The target was a winged helix-turn-helix domain-containing protein from Deinococcus: MSLPGGFTLQFLRREVTDPAGAALPLTPREFGLLEGFALQPERASSREELISRIWAGQPEVDSRVVDVYVGNLRRKLGEGVIVTVRGYGYRLGERGA

The starting binder was an antibody Fv: VH: EVQLVESGGGLVQPGGSLRLSCAASGFTISNAWMHWVRQSPGKGLEWVARIYPSDGDIRYADSVKGRFTISADTSKNTAYLQMNSLRAEDTAIYYCSREDDENPLTFAYWGQGTLVTVSS VL: DIQMTQSPILLSASVGDRVTITCRASQDVEPFVAWYQQRTNGSPRLLIYSADQLQSGVPSRFSGSRSGTDFTLTISSLQPEDIADYYCQQPFLTPPTFGAGTKVEIK

Modelled complex:
Amino acid sequence: MSLPGGFTLQFLRREVTDPAGAALPLTPREFGLLEGFALQPERASSREELISRIWAGQPEVDSRVVDVYVGNLRRKLGEGVIVTVRGYGYRLGERGA
Amino acid sequence: EVQLVESGGGLVQPGGSLRLSCAASGFTISNAWMHWVRQSPGKGLEWVARIYPSDGDIRYADSVKGRFTISADTSKNTAYLQMNSLRAEDTAIYYCSREDDENPLTFAYWGQGTLVTVSS
Amino acid sequence: DIQMTQSPILLSASVGDRVTITCRASQDVEPFVAWYQQRTNGSPRLLIYSADQLQSGVPSRFSGSRSGTDFTLTISSLQPEDIADYYCQQPFLTPPTFGAGTKVEIK
């Protein structure tokens, strides 16, 4: 699946490749978050929804932990990879935006 | 430069009320996570409350729920902590803190603190 | 609430010594541990975030590490200005909680 900035998500290999085709290292949490967005590319998700999906069974996890991992993804994949939906949460950025 | 200046501390009797202010400069509080953290000899550092002024997202420590109210006035670039039904155990230095923009959940900026003493 | 257990409570060392402070979380907090320095009459100052990331402007003699739920702050060569209290903190589980502190002094 193509991502903003020329990166590619490889669902079955569970990796992301940069525009040159080299593997981009993501932690399991970073990949899981990115994968969750990519499976529903037009859906905005609240922090609470993302916690329930990714940290299932851990209701005490601060929902703002999502912000830390979104920041990590933005540093690795560029600012356009994840779009902030003000007052709600996050969604996948559009390719070619 | 980011600066946070707390004020409004003082001596108050149990059951009394006090309002703390955190005047911010060098950034706009409407787009920052603002916290109150208190420090006492008996309990050490203890998180009290947080606010994101743009969204009105607010959380409190269980020890202060129903008694304390965090708020912000973005036109004055100032955060507040209204403290009601004060108890001796609320005696502490109260710090205002702001998270780092690039690294959430980290208390990167702190004011000098304001002392609250709850005593008969 | 998550308990953050610091040790030692008091650490006396000489200038130039390597000092190590340990913090144990009562359950998994992933890498979400921060370390703060507080000098006498001062406010807390962020040193380390995410277990091992050095905050901008903090001297490189400070470093952090993680092994499971055990977190370590290291000062590679203790300086006179490092006399302070040191606190660990986890922001991963609500509410955020701090360790009780470690006082570092020069003997």

H: and L: mark the binder's heavy and light chains, numbered sequentially along each, and unprefixed residues are the target's. The site combined a largely helical surface (Arg29, Arg64, Val65, Asp67, Val68, Tyr69, Asn72, Arg75) with loop residues Trp55, Gln58, Glu60, Val61 and Asp62.

Initially, CDR-H3 and CDR-L1 covered the helical part, while CDR-L3 ran along the loop. Salt bridges joined H:Glu99 to Arg64, H:Arg50 to Asp62, and L:Glu30 to Arg29. Each step below was compared with the reference, meaning the best design up to that point. All structures and outcomes came from prediction, not from binding measurements.

## Step 1: H:Leu105

Relative to the reference, H:p.Leu105Gln made the predicted interaction weaker. This CDR-H3 leucine had rested against Arg64 and Val65, whereas glutamine only grazed Asp62 and Arg64. Neighbouring H:Pro104 also shifted from Asp67 to Arg64. A polar amide was presumably a poor substitute for hydrocarbon beside Val65, and leucine stayed.

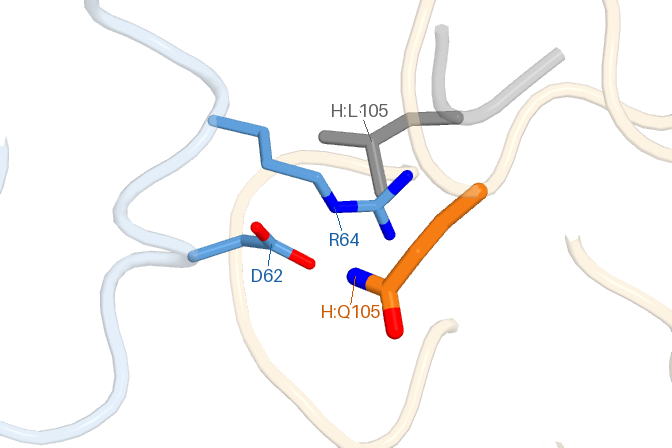
H:p.Leu105Gln near Asp62 and Arg64, with the old binder overlaid on the new pose, the old side chain gray, the new one orange and target residues blue. Throughout, dashed lines are the polar contacts of just the one model drawn; only those that persist from model to model count as bonds in the text.

## Step 2: L:Phe32 and L:Phe92

Together, L:p.Phe32Leu and L:p.Phe92Tyr likely left complex formation about the same, according to the prediction. In CDR-L1, leucine kept contact with Val65 and Tyr69 but lost Val68. In CDR-L3, tyrosine preserved the packing on Trp55, Val61 and Val65 and added hydrogen bonds to Trp55 and Gln58. The changes may have cancelled, or each may have mattered little. Neither was kept.

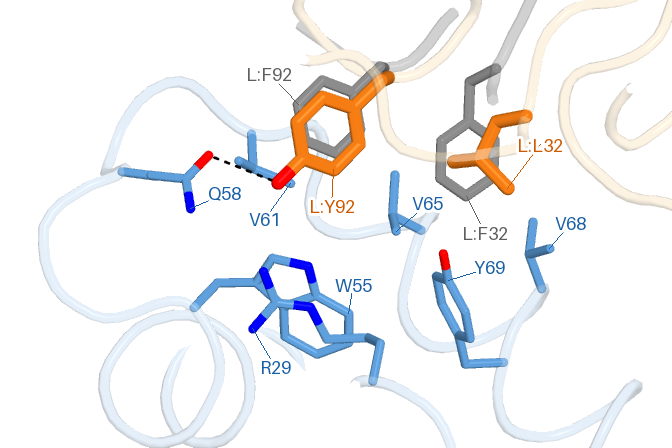
L:p.Phe32Leu and L:p.Phe92Tyr among Trp55, Gln58, Val61, Val65, Val68 and Tyr69.

## Step 3: H:Asn103 and L:Thr94

The variant with H:p.Asn103His and L:p.Thr94Val seemed, as modelled, to bind more strongly than the reference. Histidine in CDR-H3 merely brushed Arg75, as asparagine had. Valine in CDR-L3 retained the main-chain hydrogen bond with Glu60 and added packing against Asp62. Exchanging threonine's hydroxyl for a methyl may have improved that fit, although neither mutation was tested alone. Both were carried forward.

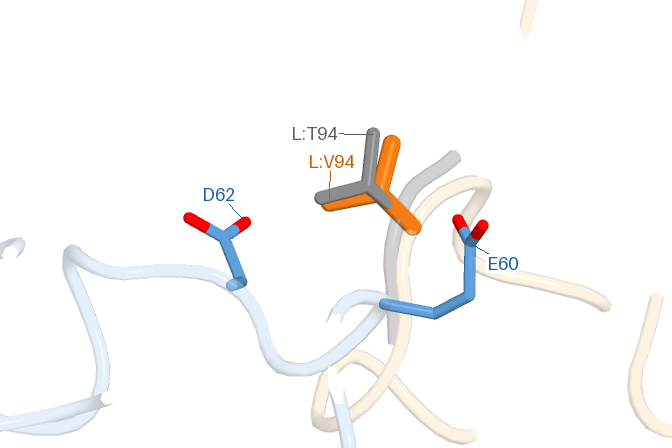
L:p.Thr94Val beside Glu60 and Asp62.

## Step 4: L:Val94

The binder was altered by L:p.Val94Tyr, and its predicted grip loosened. The backbone bond with Glu60 survived, but the newly acquired packing on Asp62 disappeared. A large, rigid ring probably could not settle where the compact valine had, so valine remained.

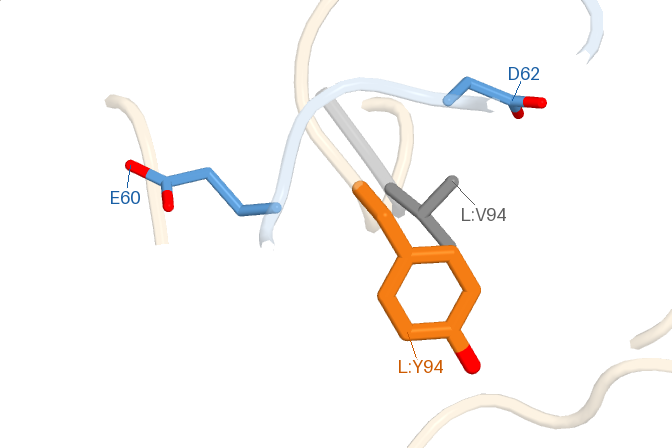
L:p.Val94Tyr beside Glu60 and Asp62.

## Step 5: H:His103 and H:Pro104

With H:p.His103Glu and H:p.Pro104Tyr, the computed affinity fell below that of the reference. This happened even though glutamate formed a salt bridge with Arg75 and tyrosine kept proline's contacts with Asp67 and Val68. Elsewhere, H:Leu105 gained packing on Val68 and L:Glu30 lost its packing on Trp55. Proline restricts the backbone, so freeing CDR-H3 may have cost more than the charge pair returned. Both mutations were dropped.

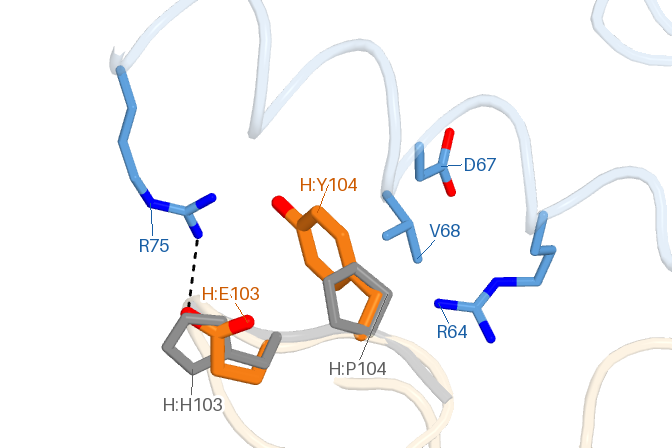
H:p.His103Glu and H:p.Pro104Tyr with Arg64, Asp67, Val68 and Arg75.

## Step 6: H:Leu105 and L:Val94

The complex bearing H:p.Leu105Gln and L:p.Val94Lys was predicted to be looser than with the reference. Glutamine now hydrogen-bonded to Asp62, but again gave up leucine's packing on Arg64 and Val65, and H:Pro104 again moved from Asp67 to Arg64. Lysine lay against Glu60 and Asp62 without forming a salt bridge to either. The result echoed step 1, though lysine's share was unknown, and neither mutation was retained.

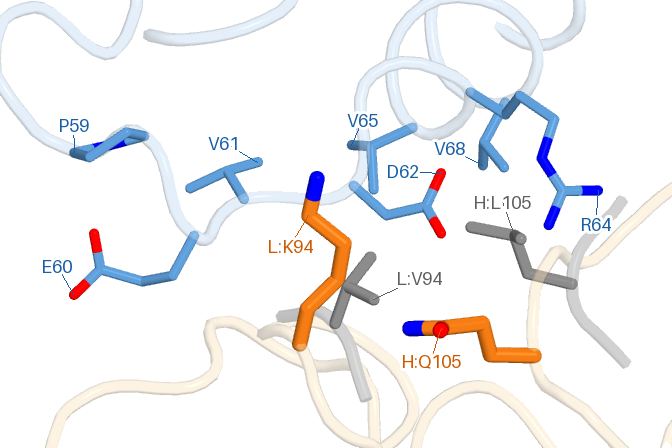
H:p.Leu105Gln and L:p.Val94Lys near Glu60, Asp62, Arg64 and Val65.

## Step 7: L:Phe92 and L:Val94

Compared with the reference, L:p.Phe92Val plus L:p.Val94Phe weakened the modelled interaction. L:Val92 still reached Val65 but no longer Trp55 or Val61, while L:Phe94 lost the Asp62 packing, just as tyrosine had. Both backbone hydrogen bonds persisted, which suggested that side-chain fit was the problem. The pair was discarded.

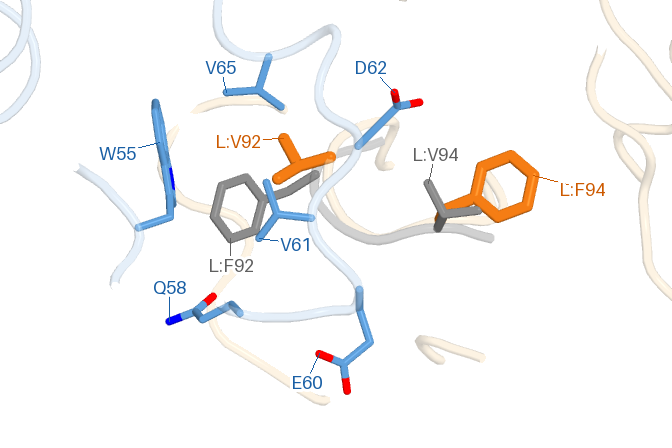
L:p.Phe92Val and L:p.Val94Phe with Trp55, Glu60, Val61, Asp62 and Val65.

## Step 8: H:Pro104

In the prediction, H:p.Pro104Val likely disfavored complex formation. Valine touched Asp67 and Val68 just as proline did, so the contacts did not explain the loss. As in step 5, proline's hold on the loop's shape was a plausible reason, and proline stayed.

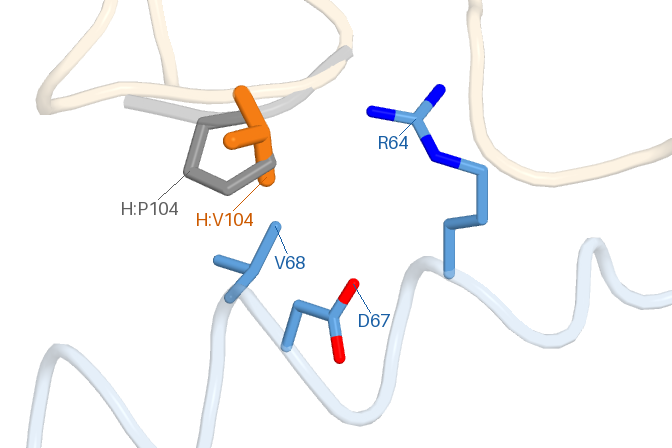
H:p.Pro104Val near Arg64, Asp67 and Val68.

## Step 9: L:Pro31 and L:Leu93

The variant carrying L:p.Pro31Ile and L:p.Leu93Ser appeared in the modelling to bind more strongly than the reference. Isoleucine in CDR-L1 settled against Tyr69, which proline had hardly reached. Serine in CDR-L3 traded leucine's packing on Glu60 and Val61 for a hydrogen bond to the Glu60 backbone. Either the hydrophobic contact with the ring or the small polar partner for the loop could have helped. Both entered the reference.

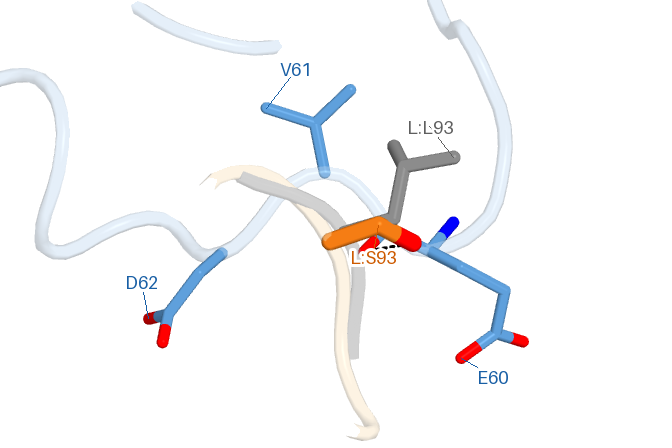
L:p.Leu93Ser alongside Glu60, Val61 and Asp62.

## Step 10: L:Pro91

The binder next received L:p.Pro91Val, which tightened its predicted grip. Proline had only skimmed Asp62, and valine made similarly faint contact with Asp62 and Val65, too little to account for the gain. The mutation may instead have let CDR-L3 sit more comfortably. It was kept.

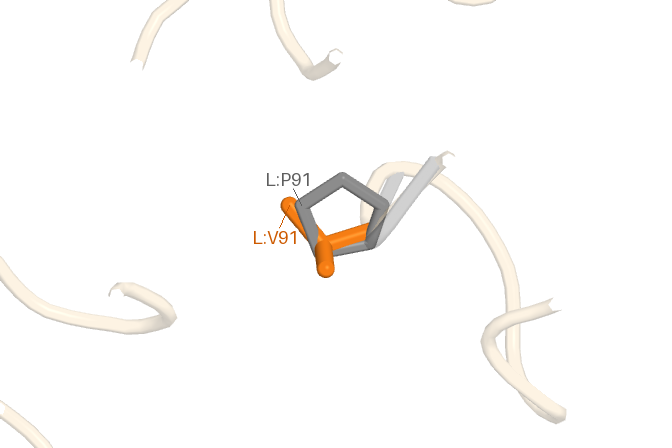
L:p.Pro91Val, with no target residue near enough to be drawn.

## Step 11: H:Leu105

With H:p.Leu105Tyr, the expected affinity dropped far below that of the reference. Tyrosine lay against Asp62 instead of Arg64 and Val65, and H:Pro104 left both Asp67 and Val68 for Arg64. A new salt bridge from H:Arg59 to Glu60 and packing of H:His103 on Val68 did not compensate. The bulky ring apparently disturbed the seating of CDR-H3 on the helix, and leucine was retained.

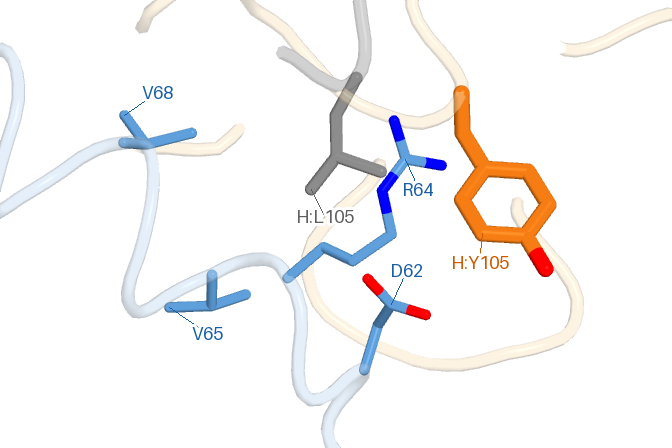
H:p.Leu105Tyr among Asp62, Arg64, Val65 and Val68.

## Step 12: L:Phe92 and L:Pro95

The complex with L:p.Phe92Tyr and L:p.Pro95Lys was predicted to be about as tight as with the reference. Tyrosine kept the Val61 contact and gained a hydrogen bond to Gln58, but lost the packing on Trp55. Neither proline nor lysine at L:95 steadily touched the target. Elsewhere, L:Ile31 regained packing on Tyr69, which had lapsed in the reference, and L:Ser93 lost its bond to Glu60. The reference stood.

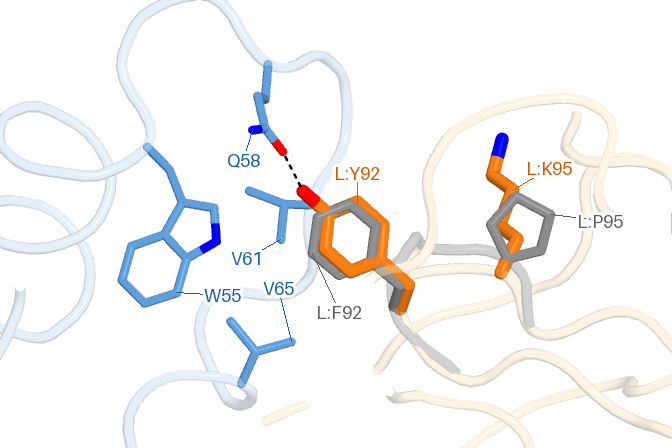
L:p.Phe92Tyr and L:p.Pro95Lys, shown with Trp55, Gln58, Val61 and Val65.

## Step 13: L:Phe92 and L:Pro96

Relative to the reference, L:p.Phe92Tyr with L:p.Pro96Ala made the computed interaction neither stronger nor weaker. Tyrosine again held Val61 and the backbone bond with Asp62, but not Trp55. Position L:96 had no lasting target contact before or after, and L:Val94 lost its backbone bond with Glu60 without an evident net cost. Neither mutation was adopted.

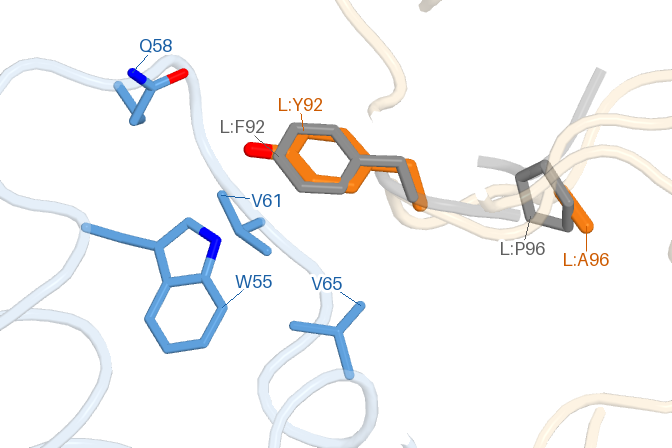
L:p.Phe92Tyr and L:p.Pro96Ala, shown with Trp55, Gln58, Val61 and Val65.

## Step 14: H:His103 and L:Phe92

Combining H:p.His103Leu and L:p.Phe92Gly was predicted to disfavor complex formation. Leucine, like histidine, scarcely met Arg75. Glycine maintained the backbone bond with Asp62 but had no side chain to cover Trp55 and Val61. The missing ring was the likelier cause, in line with step 7, although neither step isolated it. Both mutations were rejected.

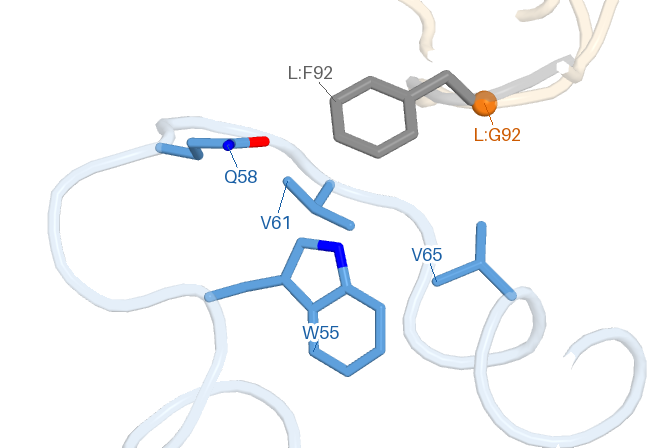
L:p.Phe92Gly near Trp55, Gln58, Val61 and Val65.

## Step 15: H:Glu99 and H:Pro104

The variant with H:p.Glu99Gln and H:p.Pro104Thr seemed, by prediction, to bind far less strongly than the reference. Neutral glutamine reduced the Arg64 salt bridge to a hydrogen bond, while threonine lost Asp67 and only grazed Val68. New packing of H:Leu105 on Val68 and L:Glu30 on Arg29 did not rescue it. Losing a charge pair and the proline together probably explained the size of the drop, and neither mutation was kept.

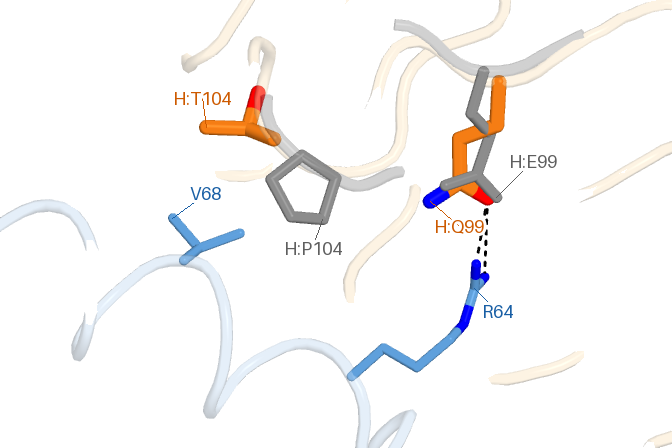
H:p.Glu99Gln and H:p.Pro104Thr near Arg64 and Val68, with the old binder overlaid on the new pose.

## What this target wanted

The best design carried H:p.Asn103His, L:p.Pro31Ile, L:p.Pro91Val, L:p.Leu93Ser and L:p.Thr94Val. It had a confidently modelled interface and was predicted to bind far better than the starting Fv.

Its sequence was: VH: EVQLVESGGGLVQPGGSLRLSCAASGFTISNAWMHWVRQSPGKGLEWVARIYPSDGDIRYADSVKGRFTISADTSKNTAYLQMNSLRAEDTAIYYCSREDDEHPLTFAYWGQGTLVTVSS VL: DIQMTQSPILLSASVGDRVTITCRASQDVEIFVAWYQQRTNGSPRLLIYSADQLQSGVPSRFSGSRSGTDFTLTISSLQPEDIADYYCQQVFSVPPTFGAGTKVEIK

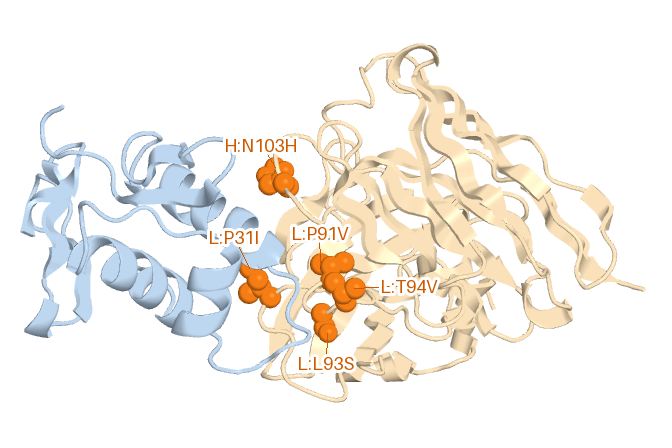
The whole final complex, with the target pale blue, the binder pale orange and side chains that differ from the start as orange spheres.

On the helical surface, the predictions favored keeping the CDR-H3 core: an acid at H:99 for Arg64, proline at H:104 over Asp67 and Val68, and leucine at H:105 against Arg64 and Val65. The case for the acid rested on a paired mutation. H:Trp33, H:Arg50 and L:Glu30 kept their contacts but were never varied, and L:Phe32 supplied hydrophobic cover for Val65, Val68 and Tyr69.

Along the target's loop, they favored a CDR-L3 that paired backbone to backbone, with valine at L:91, phenylalanine or tyrosine at L:92 against Val61, and compact valine at L:94 beside Asp62. Serine at L:93 and isoleucine at L:31 were favored as a pair.

They argued against glutamine or tyrosine at H:105, replacing H:Pro104, an aromatic ring at L:94, and probably a small residue at L:92. New salt bridges or hydrogen bonds did not rescue predicted binding when the CDR-H3 core was disturbed.